# Design review: a minibinder against an Oscillospiraceae glyoxylase-like metal-dependent hydrolase

Target sequence: MKIITDRTMQFGNIRFFCASVGNSPMSCYVLRGRDGDMLIDTGMPIVYKRLAEYISGFDIRYIFLTHAHVDHDGSAERLRRETGAEIILGERDRELIGHYGRQPVRATSSRYRLRNIQQNICGRMKLFSTRPYAPDILVGSGDRHILGELGFDAETVPLPGHTLGSMGVLSEGVLYCGDAFTAMWGKPDITPHATSIAAMEKSLRRILEISPEWLATGHGLPVKMQDARPVIRRYLLMRGERVLK

Starting binder, 67 residues: MENYEELLNVLKSGSGPLIMLSEERIKEIFEEFLKDNSDVKFKSKEEKFAKFLYRAFKAVKEVREKQ

This is the structural model for those sequences.
């Protein structure tokens, strides 16, 4: 397992934990607040011990899950039991807890067709078993200000598409966007699959409209928006759609 | 998908359950799958891949259950 954190590599003031298992990096983040700290995503169960070591220097009061896939919610229940943190999840992803196949996915390009088949079979067979959890806080599109109420200089950003309940965090020029976009091996790229490609494309337009300084994705190292912007615009142009203001 | 090398390239290009198996084990399962289905006419490359994955993912489940 290869691990990179903000202790060895810096991307602005972003606090991150990036662990690679096989060919997939998994990224988690820490946001400091007035009344305790927030962990954004928890990786797969296999990263639990190393993630727990990284977050031991923080007072984790909340676990914000960008979406309910095993590589993001896989350590959530164990960390909740050990820290006492409250779990926050987008309301439309509640059905995915322990049942990832309830939102089948489509490939975002022809080059991902076989990988997409793999993803859907994996979900149907329930190959990843995690400890079940009950979210303490469900957030919808109308809950923009909930993180501020919890003591964070941050707001929620609905980013549906990869999953229907995918939810981001916008704070101090950083958009923590989960799998609405990716940066695997440091390369900004369109996510390989989505439950709704149309919704994913609307969320990409929202990312362009927000235009943060950084994107902190669910896979890989943080990237500057200036590097992500041409990738997003090129994809949307190929889809025959114009960039909206 | 017609050979093992093409299969590995697809599987290595992303995250998935097959990372829990050795390359030798994956190759063994693939060769056994081809042998058992030598007279089967699949409708598509995708159907053949899906049927292989069901077999390989059963092997992953068995590894997880023994740990």
């Amino acid at each position: 397992m290869k691990i990179i954190t903000d202790r060895t590599m810096q991307f602005g003031n972003i606090r991150f934990f990036c662990a690679s298992v096989g060919n997939s990096p998994m990224s988690c983040y820490v946001l400091r607040g007035r009344d305790g700290d927030m962990l954004i995503d928890t990786g797969m169960p296999i990263v639990y011990k190393r993630l727990a070591e990284y977050i031991s220097g923080f007072d984790i009061r909340y676990i914000f899950l960008t979406h309910a896939h095993v590589d993001h919610d896989g350590s959530a229940e164990r960390l909740r039991r050990e820290t006492g943190a409250e779990i926050i999840l987008g309301e439309r992803d509640r059905e995915l807890i322990g049942h990832y196949g309830r939102q089948p996915v489509r490939a975002t390009s022809s080059r991902y067709r076989l990988r997409n088949i793999q993803q859907n079979i994996c979900g149907r067979m329930k190959l990843f078993s995690t400890r079940p959890y009950a979210p303490d806080i469900l957030v919808g599109s109308g809950d923009r200000h909930i993180l501020g109420e919890l003591g964070f200089d941050a707001e929620t950003v609905p980013l549906p598409g990869h999953t229907l309940g995918s939810m981001g965090v916008l704070s101090e020029g950083v958009l923590y966007c989960g799998d609405a976009f990716t940066a695997m091996w440091g390369k900004p790229d369109i996510t390989p699959h989505a439950t709704s490609i149309a919704a994913m494309e609307k969320s990409l337009r929202r990312i362009l409209e927000i235009s943060p300084e950084w994107l902190a994705t669910g896979h890989g190292l943080p990237v500057k928006m200036q590097d992500a912007r041409p990738v997003i615009r090129r994809y949307l142009l190929m889809r025959g759609e114009r960039v909206l203001k | 998908m017609e050979n093992y090398e093409e299969l590995l390239n697809v599987l290595k290009s992303g995250s998935g359950p097959l990372i829990m198996l050795s390359e030798e084990r994956i190759k063994e399962i693939f060769e056994e799958f081809l042998k058992d289905n030598s007279d089967v006419k699949f409708k598509s490359k995708e159907e053949k891949f899906a049927k292989f994955l069901y077999r390989a993912f059963k092997a992953v489940k068995e590894v997880r259950e023994k740990q």

The site centered on a target helix running from R113 to R124 and the loop after it, which carries M125, L127 and F128. The binder's helix 3 laid F49, L53, Y54 and F57 along this largely hydrophobic surface, and its E46 formed a salt bridge with target R113. Binder helix 1 and the following loop reached target L114, R115, V21, N23 and S24.

All structures and outcomes here came from computation, and none was measured experimentally.

## 1. L18F

The replacement L18F gave a better predicted binder than the starting design. In the binder's loop, leucine had made no consistent target contact, whereas phenylalanine rested against target Q118 and C122. The larger ring probably spanned a gap to the target helix. This variant became the running best.

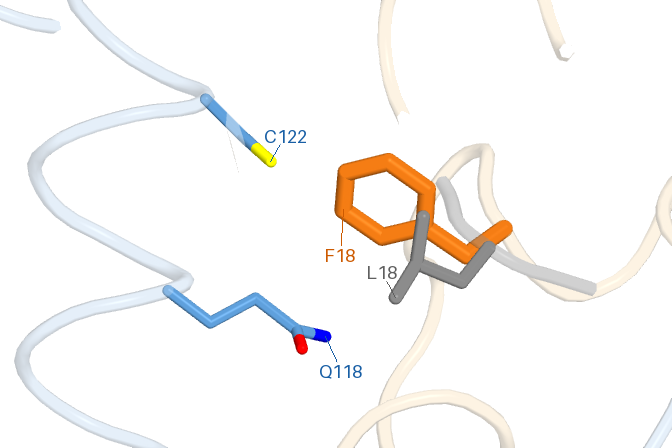
L18F beside target Q118 and C122, with the old side chain in gray, the new one in orange and target residues in blue. The close-ups each come from a single predicted structure, whose polar contacts are dashed; only those that persist from model to model count as bonds in the text.

## 2. F57L

With F57L in binder helix 3, the modelled interface improved, and the replacement was kept. Both side chains lay against target M125 and L127, so the contacts did not explain the gain. An aliphatic chain may have fitted there more easily than a rigid ring.

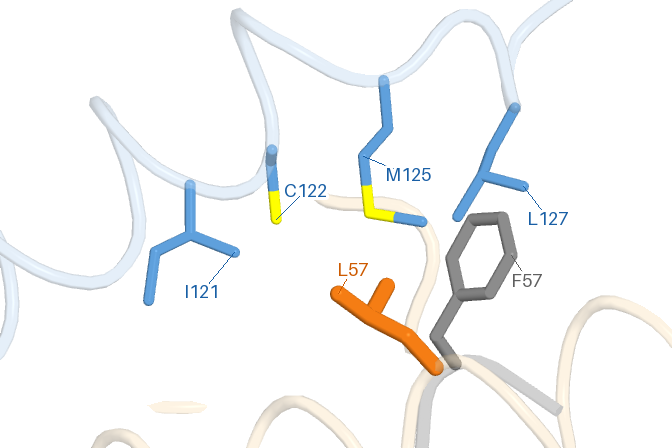
F57L with target I121, C122, M125 and L127.

## 3. V10S and S15Y

Together, V10S and S15Y were computed to be unfavorable and were dropped. In binder helix 1, S10 exchanged valine's contacts with target L114 and R115 for a hydrogen bond to Q118. In the loop, Y15 added target S24, M26 and H219 as neighbors, hydrogen bonding to H219 instead of D71. Either replacement could have been responsible.

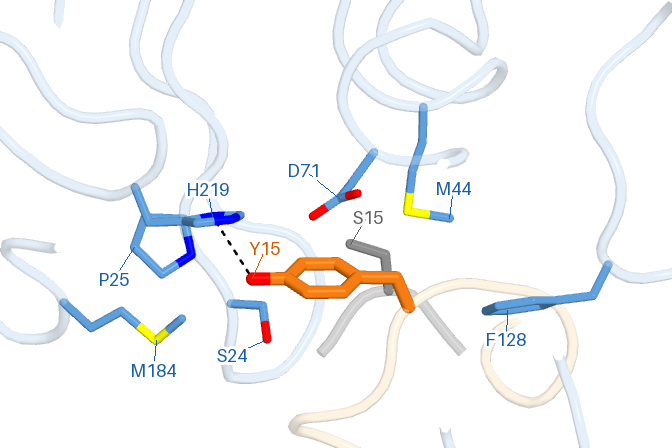
S15Y among target residues including S24, M44, D71 and H219.

## 4. K45I

K45I left the modelled interface essentially unchanged. Lysine in binder helix 3 had only grazed target L114, and isoleucine settled against it. The firmer hydrophobic contact brought no evident benefit, and K45 stayed.

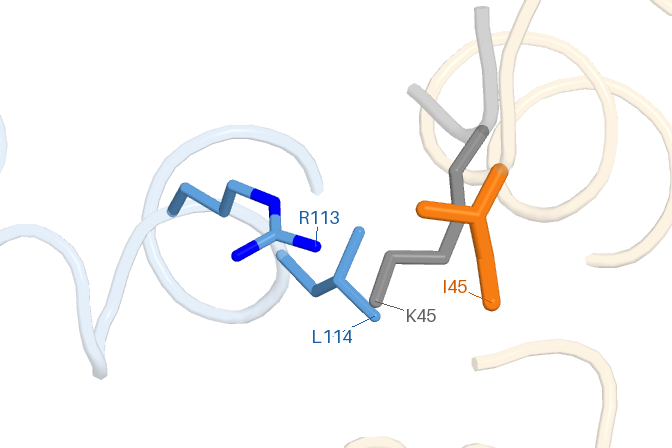
K45I near target R113 and L114.

## 5. L57K and K61T

Combining L57K and K61T in helix 3 made neither a better nor a poorer predicted binder, and the running best stood. K57 still met target M125 and L127, presumably through its aliphatic stem. Binder positions 61 and 64 lost contact with target L127, while binder Y54 gained M125. Opposing effects could have cancelled.

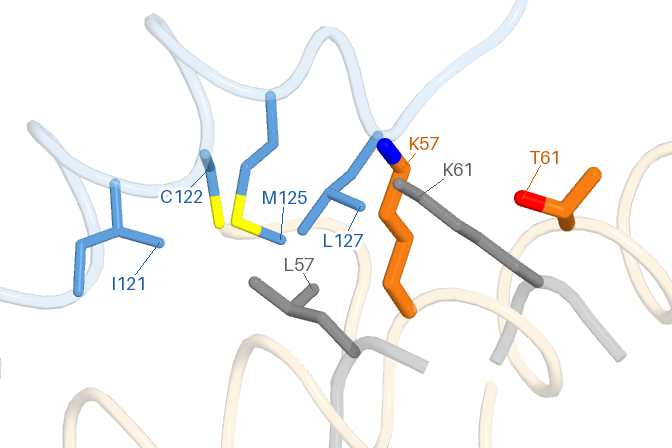
L57K and K61T with target I121, C122, M125 and L127.

## 6. E6Q and I19K

The modelled interface deteriorated with E6Q and I19K, and neither was retained. Binder position 6, in helix 1, lost a marginal contact with target L114, while K19 touched target V21 as isoleucine had. A charge beside that hydrophobic residue may have been costly, although this round did not separate the replacements.

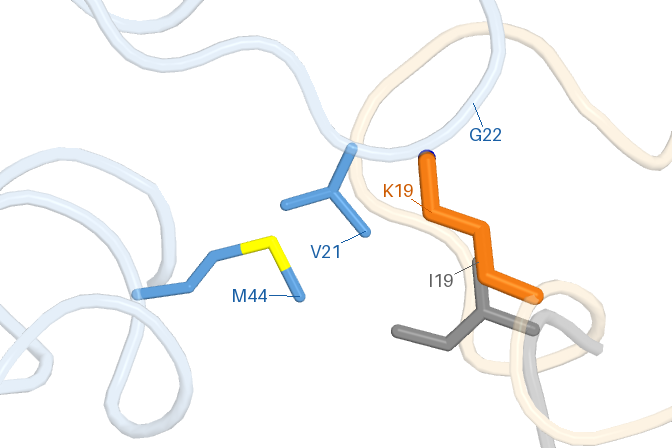
I19K beside target V21, G22 and M44.

## 7. L11H

L11H produced a far poorer predicted binder and was discarded. Leucine in binder helix 1 had only brushed target Q118, and the histidine variant could not be placed reliably on the target. So faint a contact did not account for the loss; leucine may instead have supported the binder's own fold.

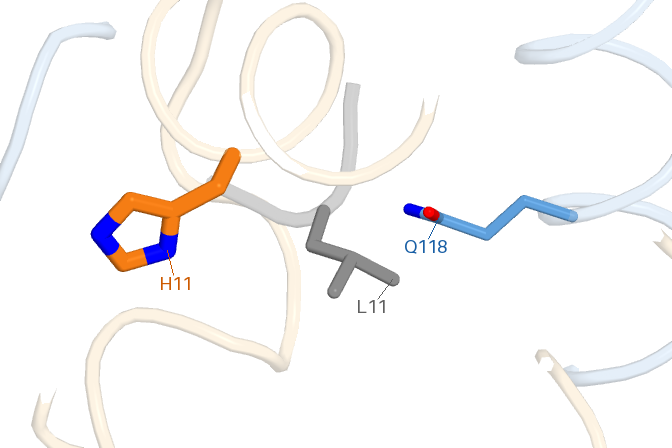
L11H near target Q118.

## 8. L53N

L53N was computed to be strongly unfavorable, so leucine remained in binder helix 3. Asparagine kept the contacts with target Q118 and I121 and even hydrogen bonded to Q118, but binder F18 lost target C122, and binder R64 lost target contacts at K126 and L127. The new bond apparently could not compensate for removing hydrophobic surface from the center of the interface.

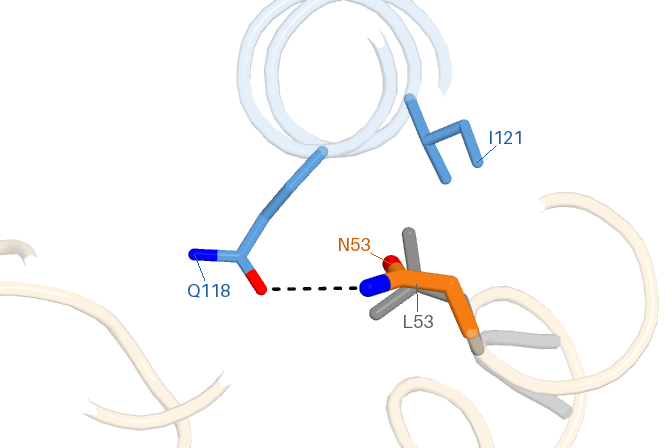
L53N with target Q118 and I121.

## 9. V10M

The V10M variant was a poorer predicted binder and was set aside. Valine in binder helix 1 had touched target L114 and R115, whereas methionine kept only L114. Binder P17 also lost target L127. A compact, branched hydrophobic residue seemed to suit position 10, a reading consistent with round 3.

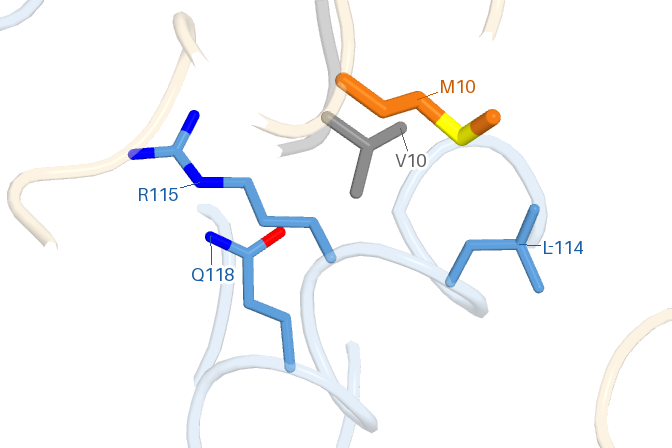
V10M beside target L114, R115 and Q118.

## 10. R64K

R64K was computed to be about neutral and was not adopted in this round. Arginine, late in binder helix 3, had hydrogen bonded to target S129 and the backbone of K126 and L127. Lysine kept only the bond and contact with L127, suggesting that the wider network added little.

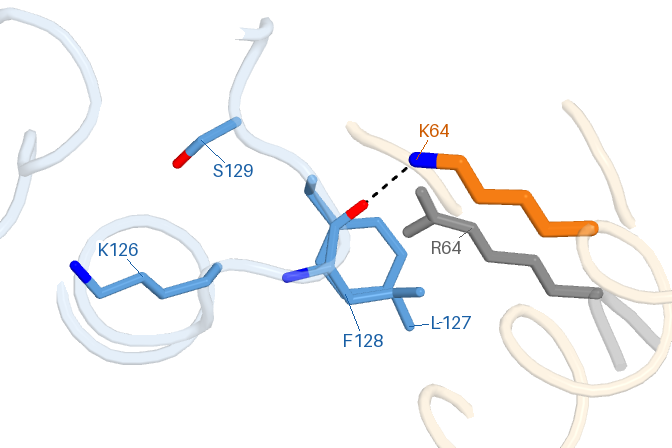
R64K along target K126, L127, F128 and S129.

## 11. L53K

The modelled interface deteriorated sharply with L53K, which was not kept. Binder L53 had sat against target Q118 and I121, but the lysine variant yielded no dependable bound arrangement. Taken with round 8, this suggested that the position needed a nonpolar side chain.

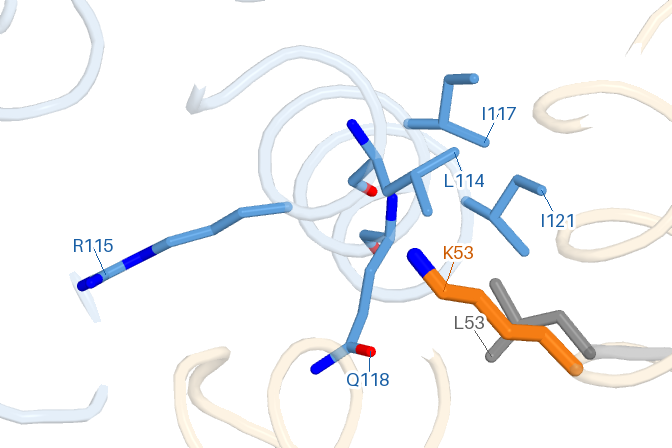
L53K laid onto the earlier design's pose, with target L114, R115, I117, Q118 and I121.

## 12. E46K

Reversing a helix 3 charge with E46K gave a much poorer predicted binder. Lysine still touched target I117, but the salt bridge to target R113 disappeared, as did binder K61's contact with target L127. Attraction to the arginine had probably become repulsion. The running best retained E46.

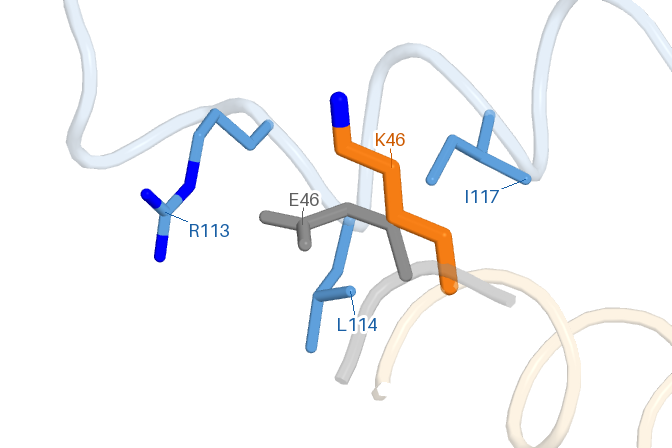
E46K with target R113, L114 and I117.

## 13. I19Y

I19Y was computed to be favorable and entered the running best. Isoleucine in the binder's loop had reached only target V21, while tyrosine extended to M44, I46 and F128 as well. Covering this hydrophobic patch apparently outweighed the loss of binder P17's contact with target C122 and binder R64's hydrogen bond to target L127.

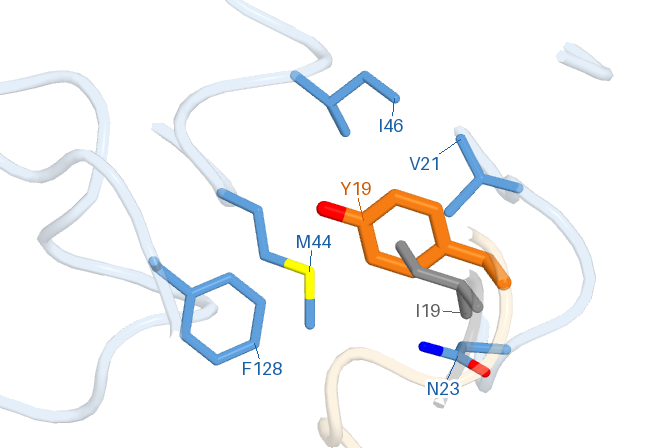
I19Y among target V21, N23, M44, I46 and F128.

## 14. L7F and R64K

Pairing L7F with R64K improved the modelled interface, and both were carried forward. In binder helix 1, F7 met target L114 where leucine had made no stable contact, and V10 gained a backbone hydrogen bond to target Q118. Binder K64 stayed against target L127 without arginine's bond to the K126 backbone. Since R64K alone had been neutral, L7F was the likelier contributor, though that comparison used an earlier running best.

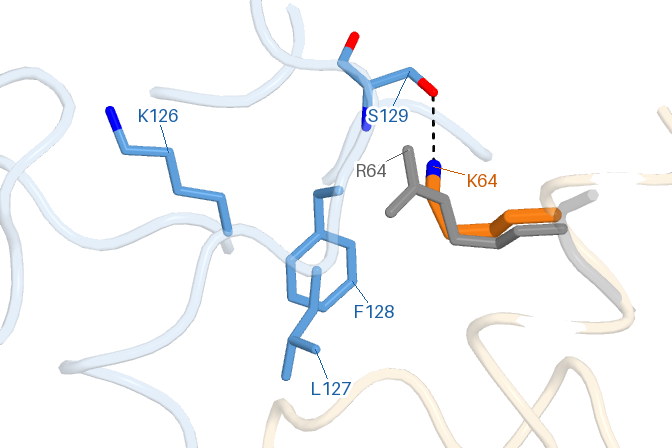
R64K beside the target loop from K126 to S129.

## 15. Y19Q

Y19Q made a poorer predicted binder, so tyrosine stayed. Glutamine in the binder's loop held on to target V21 but lost M44 and I46. Although binder S15 gained a backbone hydrogen bond to target S24, the smaller, polar side chain probably left the hydrophobic patch less well covered.

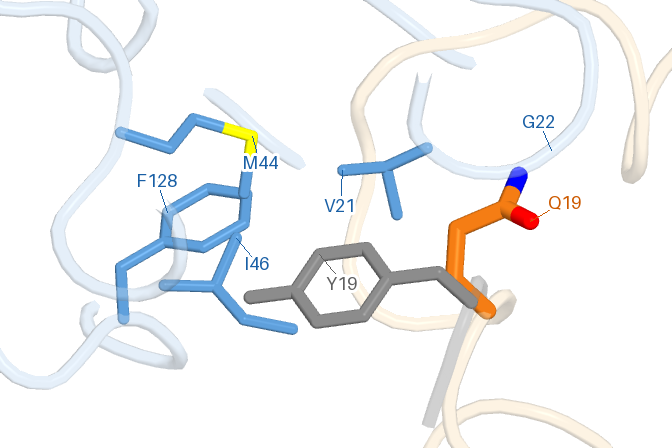
Y19Q with target V21, G22, M44, I46 and F128.

## The overall best design

The best design came from round 14. It carried L7F, L18F, I19Y, F57L and R64K, and was a far better predicted binder than the start, with a confidently modelled interface.

Final sequence: MENYEEFLNVLKSGSGPFYMLSEERIKEIFEEFLKDNSDVKFKSKEEKFAKFLYRALKAVKEVKEKQ

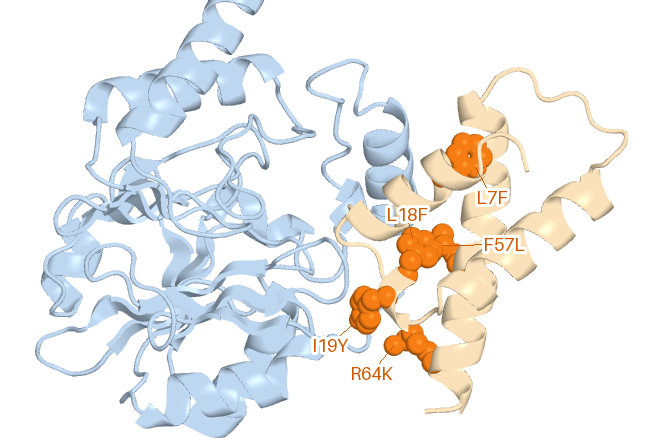
The final complex, with the target in pale blue, the binder in pale orange and side chains that differ from the start as orange spheres.

## What this target wants from a binder

The predictions favored a hydrophobic face along the target helix, with an acidic residue at its edge. In binder helix 3, this meant E46 opposite target R113, L53 against target Q118 and I121, and leucine rather than phenylalanine at 57, beside target M125 and L127. Binder F49 and Y54 completed that face but were never varied.

In the binder's loop, the predictions favored aromatic rings: F18 against target Q118 and C122, and Y19 over target V21, M44 and I46. In helix 1, they favored compact V10 and probably F7 beside target L114, with leucine retained at 11. Binder position 45 tolerated isoleucine, and 64 accepted either arginine or lysine.

The clearest things to avoid were a polar or charged residue at binder position 53, a positive charge at 46 and histidine at 11. Methionine at 10, glutamine at 19 and possibly lysine at 19 carried smaller predicted penalties. A new hydrogen bond did not rescue the variants that gave up hydrophobic side chains at the interface.